Engineer: The target is a DUF4936 domain-containing protein from Polynucleobacter: MNLYVYYKFLVDELPGVSSVVQRVQEQLAKEFPGLEFDLLKRPNKDDAGRETWMEIYILSDAVLPQFRLRLDQLALEEGLPHPRLNELFVPIDS

The starting design is a 92-residue minibinder: SFEEKLKRMATILLELRYFIEGYSEEALEEVRKKAKKEGFSELEFYALAAIVYLYKGDLKTFRKLRKKAKELLKKTGDKEFEAEFNRRVKGN

How does it sit?

Analyst: All structures and outcomes here are computed predictions, not measurements. From binder helix 1, Leu6 rests on target Leu76, Lys7 on target Glu77, and Leu14 on target Leu69 and Gln73. From helix 3, Tyr55 lies against target Ala75, Leu76, Gly79, Leu80 and His82, hydrogen bonding to the Leu80 backbone. Binder Leu54 and Leu59 together cover target His82, Pro83 and Leu85, while binder Arg88 and Asn92 add hydrogen bonds.

Engineer: Binder Lys56, in helix 3, only grazes target Asp72, Arg84 and Asn86. Is the Lys56Leu variant worse at binding than the start?

Analyst: No, it's predicted to be better, and it becomes the reference, the best design so far, on which changes are made. Leucine settles against target Asp72 and Leu76, probably offering a more suitable nonpolar surface. The pose shifts: binder Arg17 gains a salt bridge to target Asp72, while binder Leu6 and Lys7 lose their packing.

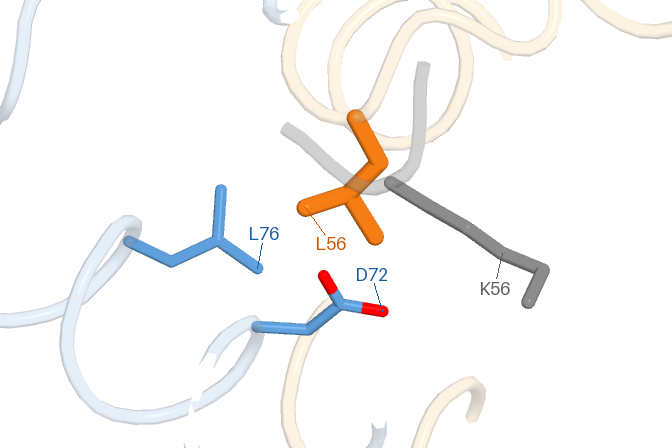
Lys56Leu beside target Asp72 and Leu76, with the old side chain gray, the new one orange and target residues blue. The close-ups each come from a single predicted structure, whose polar contacts are dashed; the description keeps to bonds found in a majority of the models.

Engineer: Binder Ala10, in helix 1, just brushes target Leu76. Choose one label for Ala10Gly: beneficial, detrimental, or neutral.

Analyst: Beneficial, by prediction, so it joins the reference. Glycine also only brushes Leu76, and binder Arg17 loses its salt bridge. The contacts don't explain the gain.

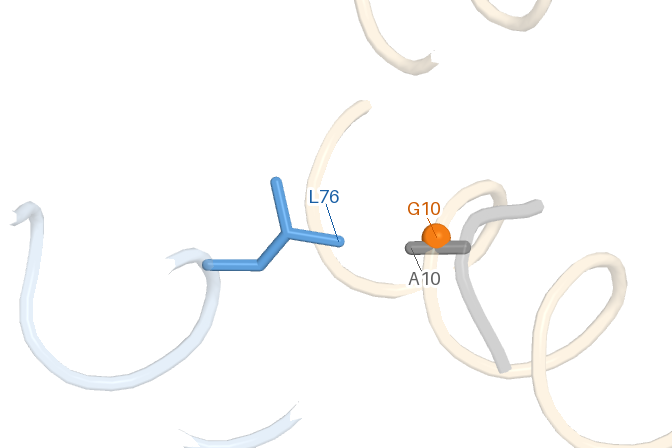
Ala10Gly beside target Leu76.

Engineer: Binder Leu14 now contacts target Leu69, Asp72 and Gln73. I need a binder at least as good as the reference. Does Leu14Phe clear that bar?

Analyst: No, it's predicted to fall far short. The ring keeps those partners and adds target Leu76, but the pose shifts. Binder Leu56 loses its packing, and binder Tyr55 its backbone hydrogen bond to target Arg84. In this arrangement, the added bulk seems to cost contacts elsewhere.

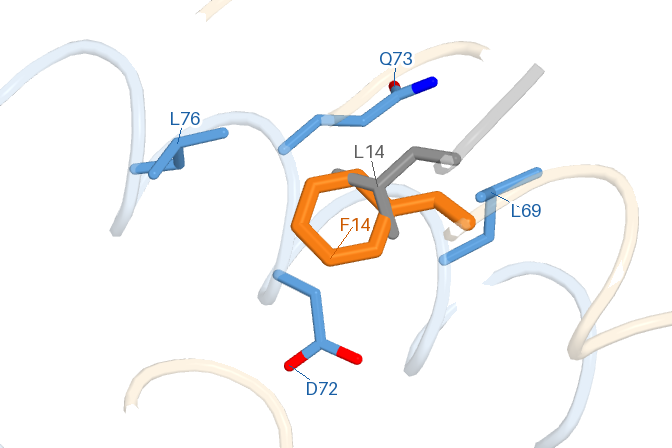
Leu14Phe with target Leu69, Asp72, Gln73 and Leu76.

Engineer: Binder Leu13, in helix 1, has no lasting contact with the target. Does binding get worse or better with Leu13Ser?

Analyst: Much worse, the prediction says. Serine makes no steady contact either, and binder Leu54 slips off target Pro83. The leucine may support the binder's own fold, a job a small polar residue does poorly.

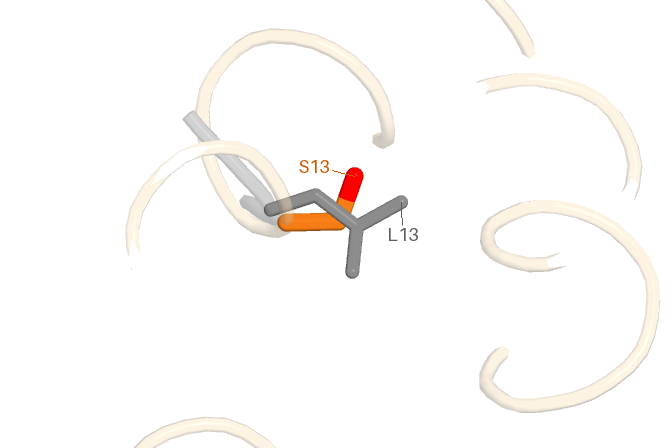
Leu13Ser, with no target residue close enough to draw.

Engineer: Binder Leu56 lies against target Asp72 and Leu76. Does Leu56Lys improve recognition of the target?

Analyst: No, predicted recognition worsens sharply, and no reliable bound arrangement emerges. That agrees with the earlier swap in suggesting that a nonpolar side chain suits this position better than a charged one.

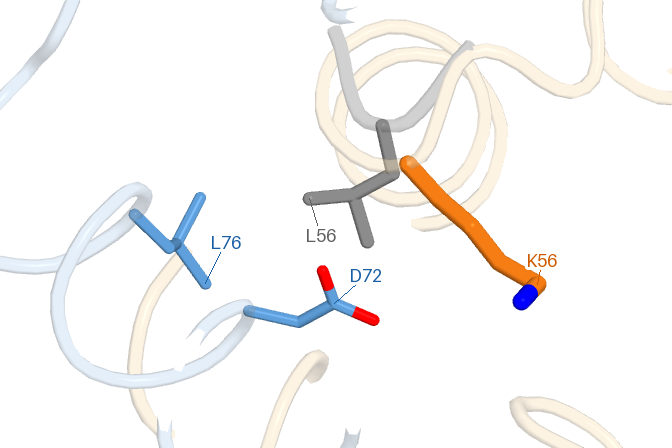
Leu56Lys with target Asp72 and Leu76.

Engineer: Back to binder Leu14, against target Leu69, Asp72 and Gln73. Where does Leu14Ala land relative to the reference?

Analyst: Far below it, as modelled. Alanine retains only target Gln73, so a methyl group is probably too short to cover this face of the target helix.

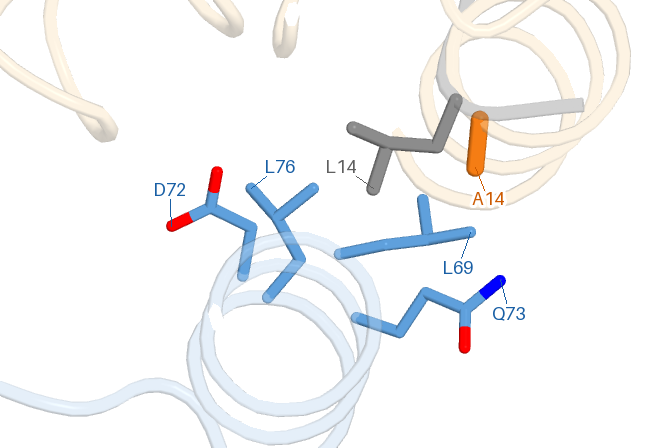
Leu14Ala with target Leu69, Asp72, Gln73 and Leu76.

Engineer: Is Leu14Tyr, replacing that same leucine, worse at binding than the reference?

Analyst: Yes, it's expected to be much worse. Tyrosine touches target Leu69 and Gln73 and hydrogen bonds to the latter, but gives up Asp72. The bond apparently doesn't repay the cost of fitting a large ring with a polar tip.

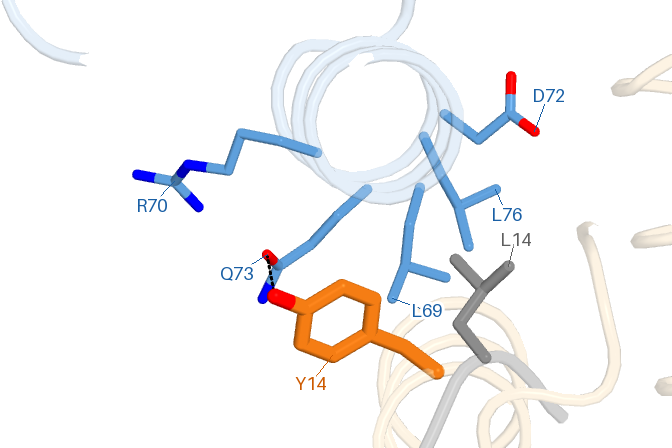
Leu14Tyr with target Leu69, Arg70, Asp72, Gln73 and Leu76.

Engineer: Binder Tyr55 now leans on target Leu76 and His82, with a backbone hydrogen bond to Arg84. Is Tyr55Asn beneficial, detrimental, or neutral?

Analyst: Strongly detrimental in the prediction. Asparagine touches target Leu76 and bonds to the Asp72 backbone, but loses His82 and Arg84 as the pose shifts. It likely cannot span the target's helix and loop as the ring does.

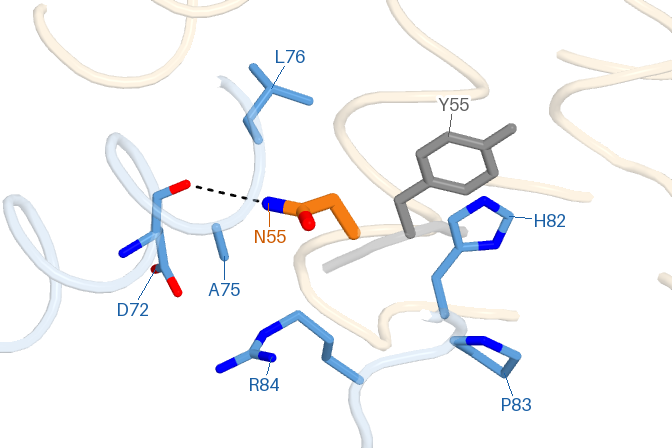
Tyr55Asn with target Asp72, Leu76, His82 and Arg84.

Engineer: Binder Glu3, early in helix 1, makes no consistent target contact. Is Glu3Leu at least as good as the reference?

Analyst: Yes, it's predicted to surpass it, and becomes the new reference. Leucine meets target Glu77 and the pose shifts. Binder Leu6 regains target Leu76, binder Lys7 forms a salt bridge with target Glu77, and binder Thr11 hydrogen bonds to target Gln73, although binder Leu56 loses its packing. Removing a negative charge near Glu77 may let helix 1 settle closer.

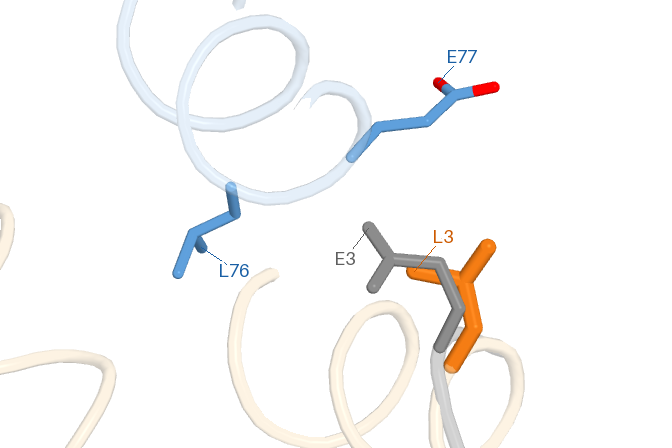
Glu3Leu near target Leu76 and Glu77, with the old binder laid onto the new pose.

Engineer: Binder Val52, in helix 3, touches target Leu76. Does Val52Met improve recognition?

Analyst: No, computed recognition is far worse, and the binder can't be placed with confidence. Perhaps the longer side chain crowds a tight space, but there are no dependable contacts to confirm that.

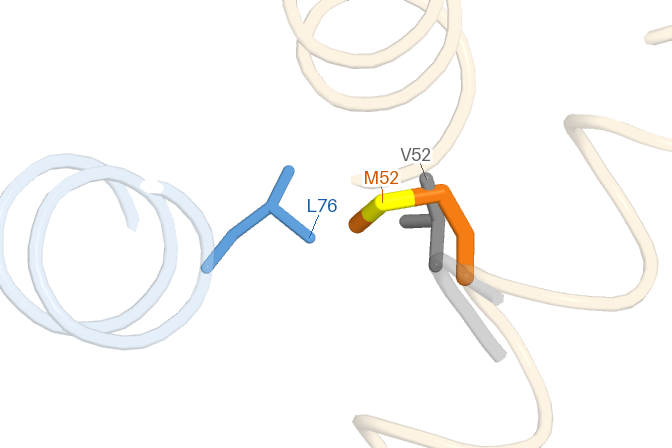
Val52Met beside target Leu76.

Engineer: Binder Leu54, in helix 3, covers target His82 and Pro83. Where does Leu54Met land?

Analyst: Far below the reference, by prediction. Methionine holds His82 but loses Pro83, and binder Leu3, Val52 and Tyr55 each lose some packing. Branched leucine may fit this loop better than a flexible, unbranched chain.

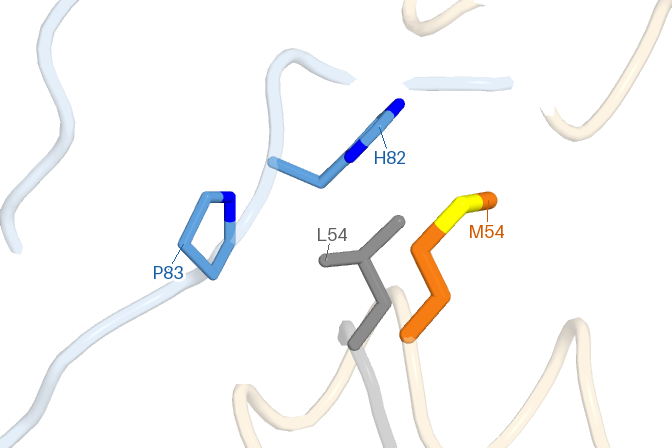
Leu54Met with target His82 and Pro83.

Engineer: Asn92, in the binder's terminal loop, hydrogen bonds to target His82. Is Asn92Gln worse at binding?

Analyst: No, they're predicted to be comparable, and the reference keeps asparagine. Glutamine only skims target His82 and Pro83, which suggests the hydrogen bond contributes little.

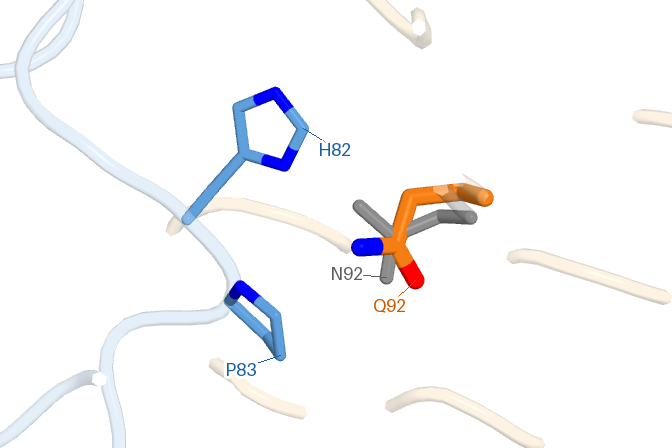
Asn92Gln with target His82 and Pro83.

Engineer: Binder Thr11, in helix 1, hydrogen bonds to target Gln73. Which label fits Thr11Ala: beneficial, detrimental, or neutral?

Analyst: Detrimental, by a wide computed margin. Alanine has no hydroxyl and loses touch with the target. Along the same helix, binder Leu3, Glu15 and Tyr18 come away from target Glu77, Leu69 and Arg68, respectively. The bond probably helps align helix 1.

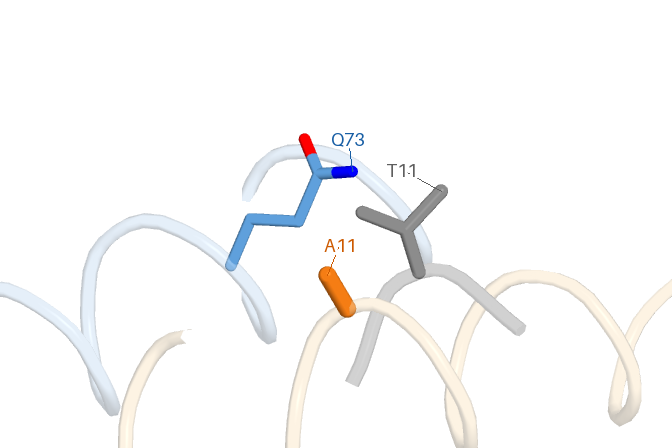
Thr11Ala beside target Gln73.

Engineer: Binder Lys7 lies along target Glu77 and forms a salt bridge with it. Does Lys7Arg at least match the reference?

Analyst: No, it falls far short in the prediction, with no trustworthy placement on the target. The charge is unchanged, so arginine's longer reach or broader tip may be at fault, though that is conjecture.

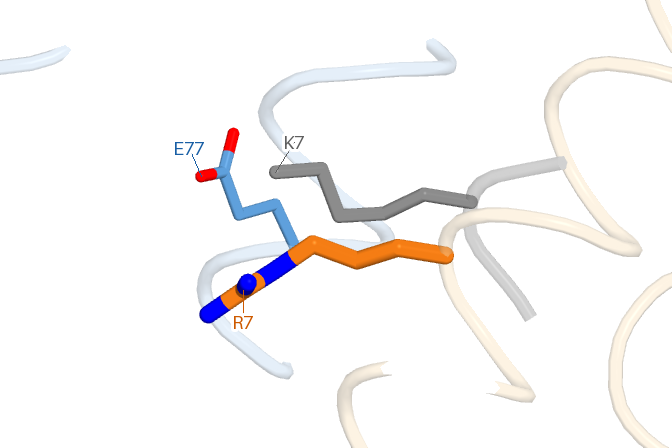
Lys7Arg beside target Glu77.

Engineer: Binder Tyr55 now nestles among target Ala75, Leu76, Gly79, Leu80, His82 and Arg84, bonding to the Leu80 backbone. Does binding get worse or better with Tyr55Gln?

Analyst: Much worse, as modelled. Glutamine keeps the Leu80 bond and adds a backbone bond to Arg84, but its packing shrinks to Leu76 and Arg84. Hydrogen bonding seems no substitute for the ring's broad surface.

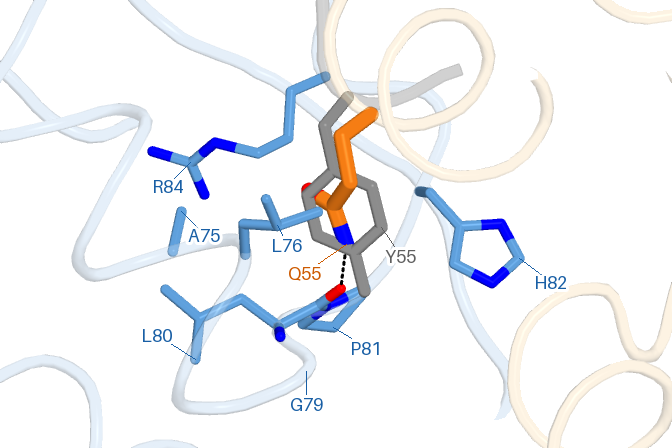
Tyr55Gln with target Ala75, Leu76, Gly79, Leu80, His82 and Arg84.

Engineer: Binder Phe19, in helix 1, rests on target Pro65, Gln66 and Leu69. Does Phe19Tyr improve recognition?

Analyst: No, predicted recognition worsens greatly. Tyrosine finds no stable contact, and binder Tyr55 loses its bond to target Leu80. The added hydroxyl may be hard to accommodate against this largely nonpolar patch.

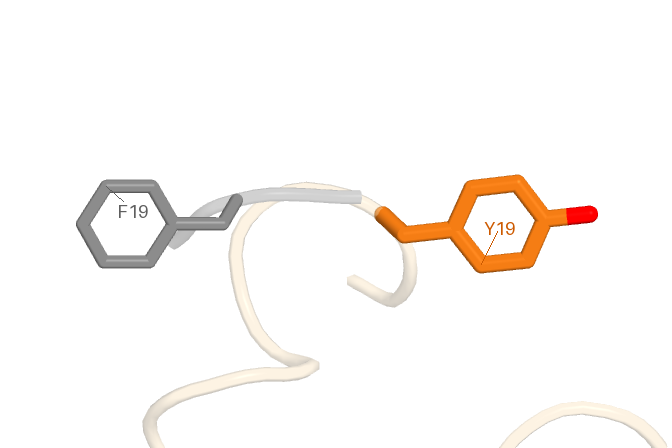
Phe19Tyr, with the old binder laid onto the new pose and no target residue close enough to draw.

Engineer: In the current reference, binder Leu14 touches target Leu69 and Asp72. Where does Leu14Phe land here?

Analyst: Above it, by prediction, so this becomes the reference. The ring lies across target Asp72, Gln73 and Leu76. Binder Leu54 gains a backbone hydrogen bond to target Arg84, though it loses some packing, as do binder Leu3 and Val52. The earlier, much poorer Leu14Phe variant differs only in lacking Glu3Leu, so the pose that comes with that change probably makes room for the ring.

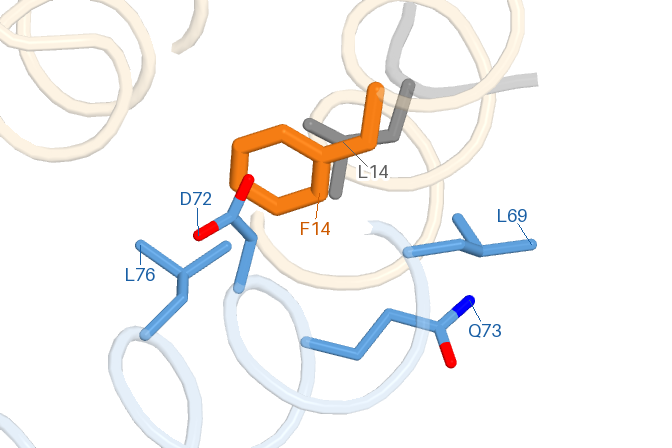
Leu14Phe with target Leu69, Asp72, Gln73 and Leu76.

Engineer: With binder Phe14 on target Asp72, Gln73 and Leu76, is Phe14His worse at binding?

Analyst: Yes, it's predicted to be far worse. Histidine moves to target Arg68 and Leu69, bonding to the Leu69 backbone. As with tyrosine, a polar ring seems a poor trade for nonpolar packing here.

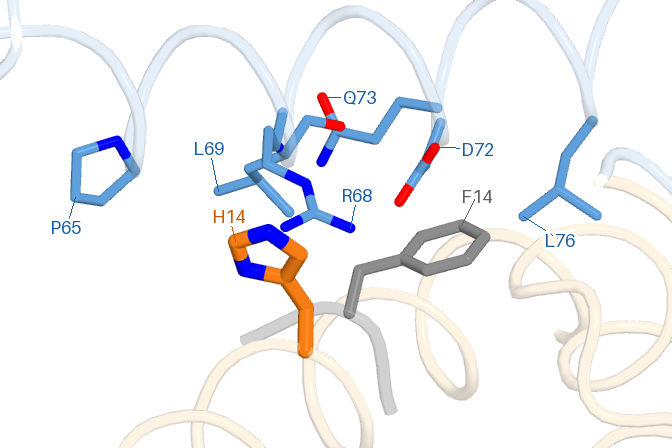
Phe14His with target Arg68, Leu69, Asp72, Gln73 and Leu76.

Engineer: Binder Tyr55 contacts target Ala75, Leu76, Gly79, His82 and Arg84, and still bonds to Leu80. Is Tyr55Val beneficial, detrimental, or neutral?

Analyst: Heavily detrimental, as computed. Valine has a backbone bond to Arg84 but packs only against Leu76, and binder Thr11 loses its bond to target Gln73. Hydrophobicity without tyrosine's reach appears insufficient.

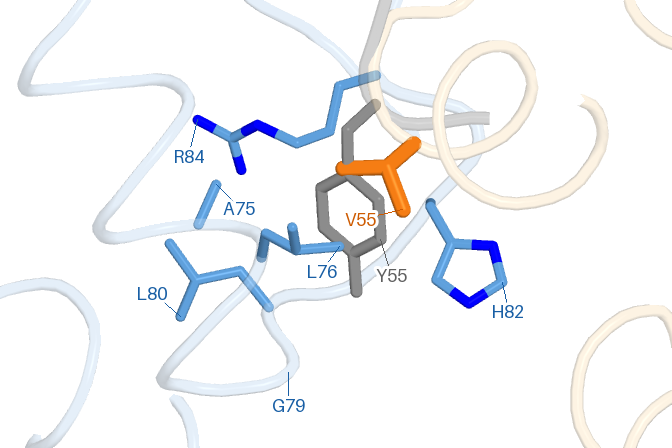
Tyr55Val with target Ala75, Leu76, Gly79, Leu80, His82 and Arg84.

Engineer: Which design is best overall?

Analyst: The one carrying Glu3Leu + Ala10Gly + Leu14Phe + Lys56Leu. It is predicted to be far better than the start, with a confidently modelled interface. Its sequence is: SFLEKLKRMGTILFELRYFIEGYSEEALEEVRKKAKKEGFSELEFYALAAIVYLYLGDLKTFRKLRKKAKELLKKTGDKEFEAEFNRRVKGN

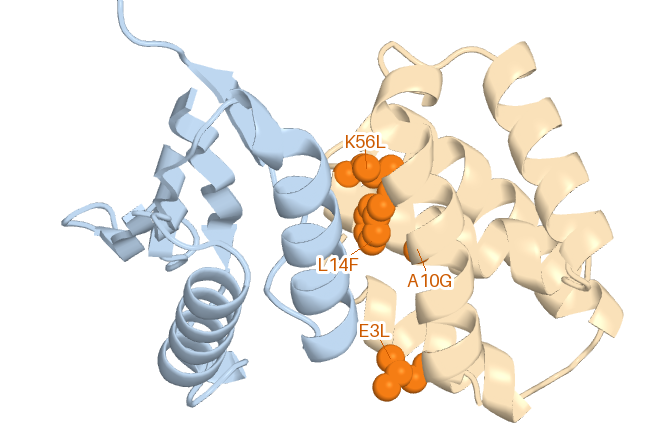
The final complex, with the target pale blue, the binder pale orange and side chains that differ from the start as orange spheres.

Engineer: What does this target want from a binder?

Analyst: The predictions favor covering the target helix around Leu76 and the adjoining loop around His82. Binder Tyr55 links the two with a broad ring and a hydrogen bond to the target Leu80 backbone, while binder Leu54 lies against the loop. On helix 1, they favor Lys7 paired with target Glu77, Thr11 bonded to target Gln73, and a sizeable nonpolar residue at position 14, where phenylalanine beats leucine only with binder Leu3 present.

They also favor binder Phe19, Val52 and Leu56, along with Gly10 and Leu13, whose value direct contacts don't explain. Binder position 92 tolerates glutamine.

They argue against smaller side chains at binder position 55, alanine or polar rings at 14, glutamate at 3 and lysine at 56. Even the conservative Lys7Arg, Phe19Tyr and Leu54Met carry large predicted costs, so exact shape appears to matter alongside chemical class.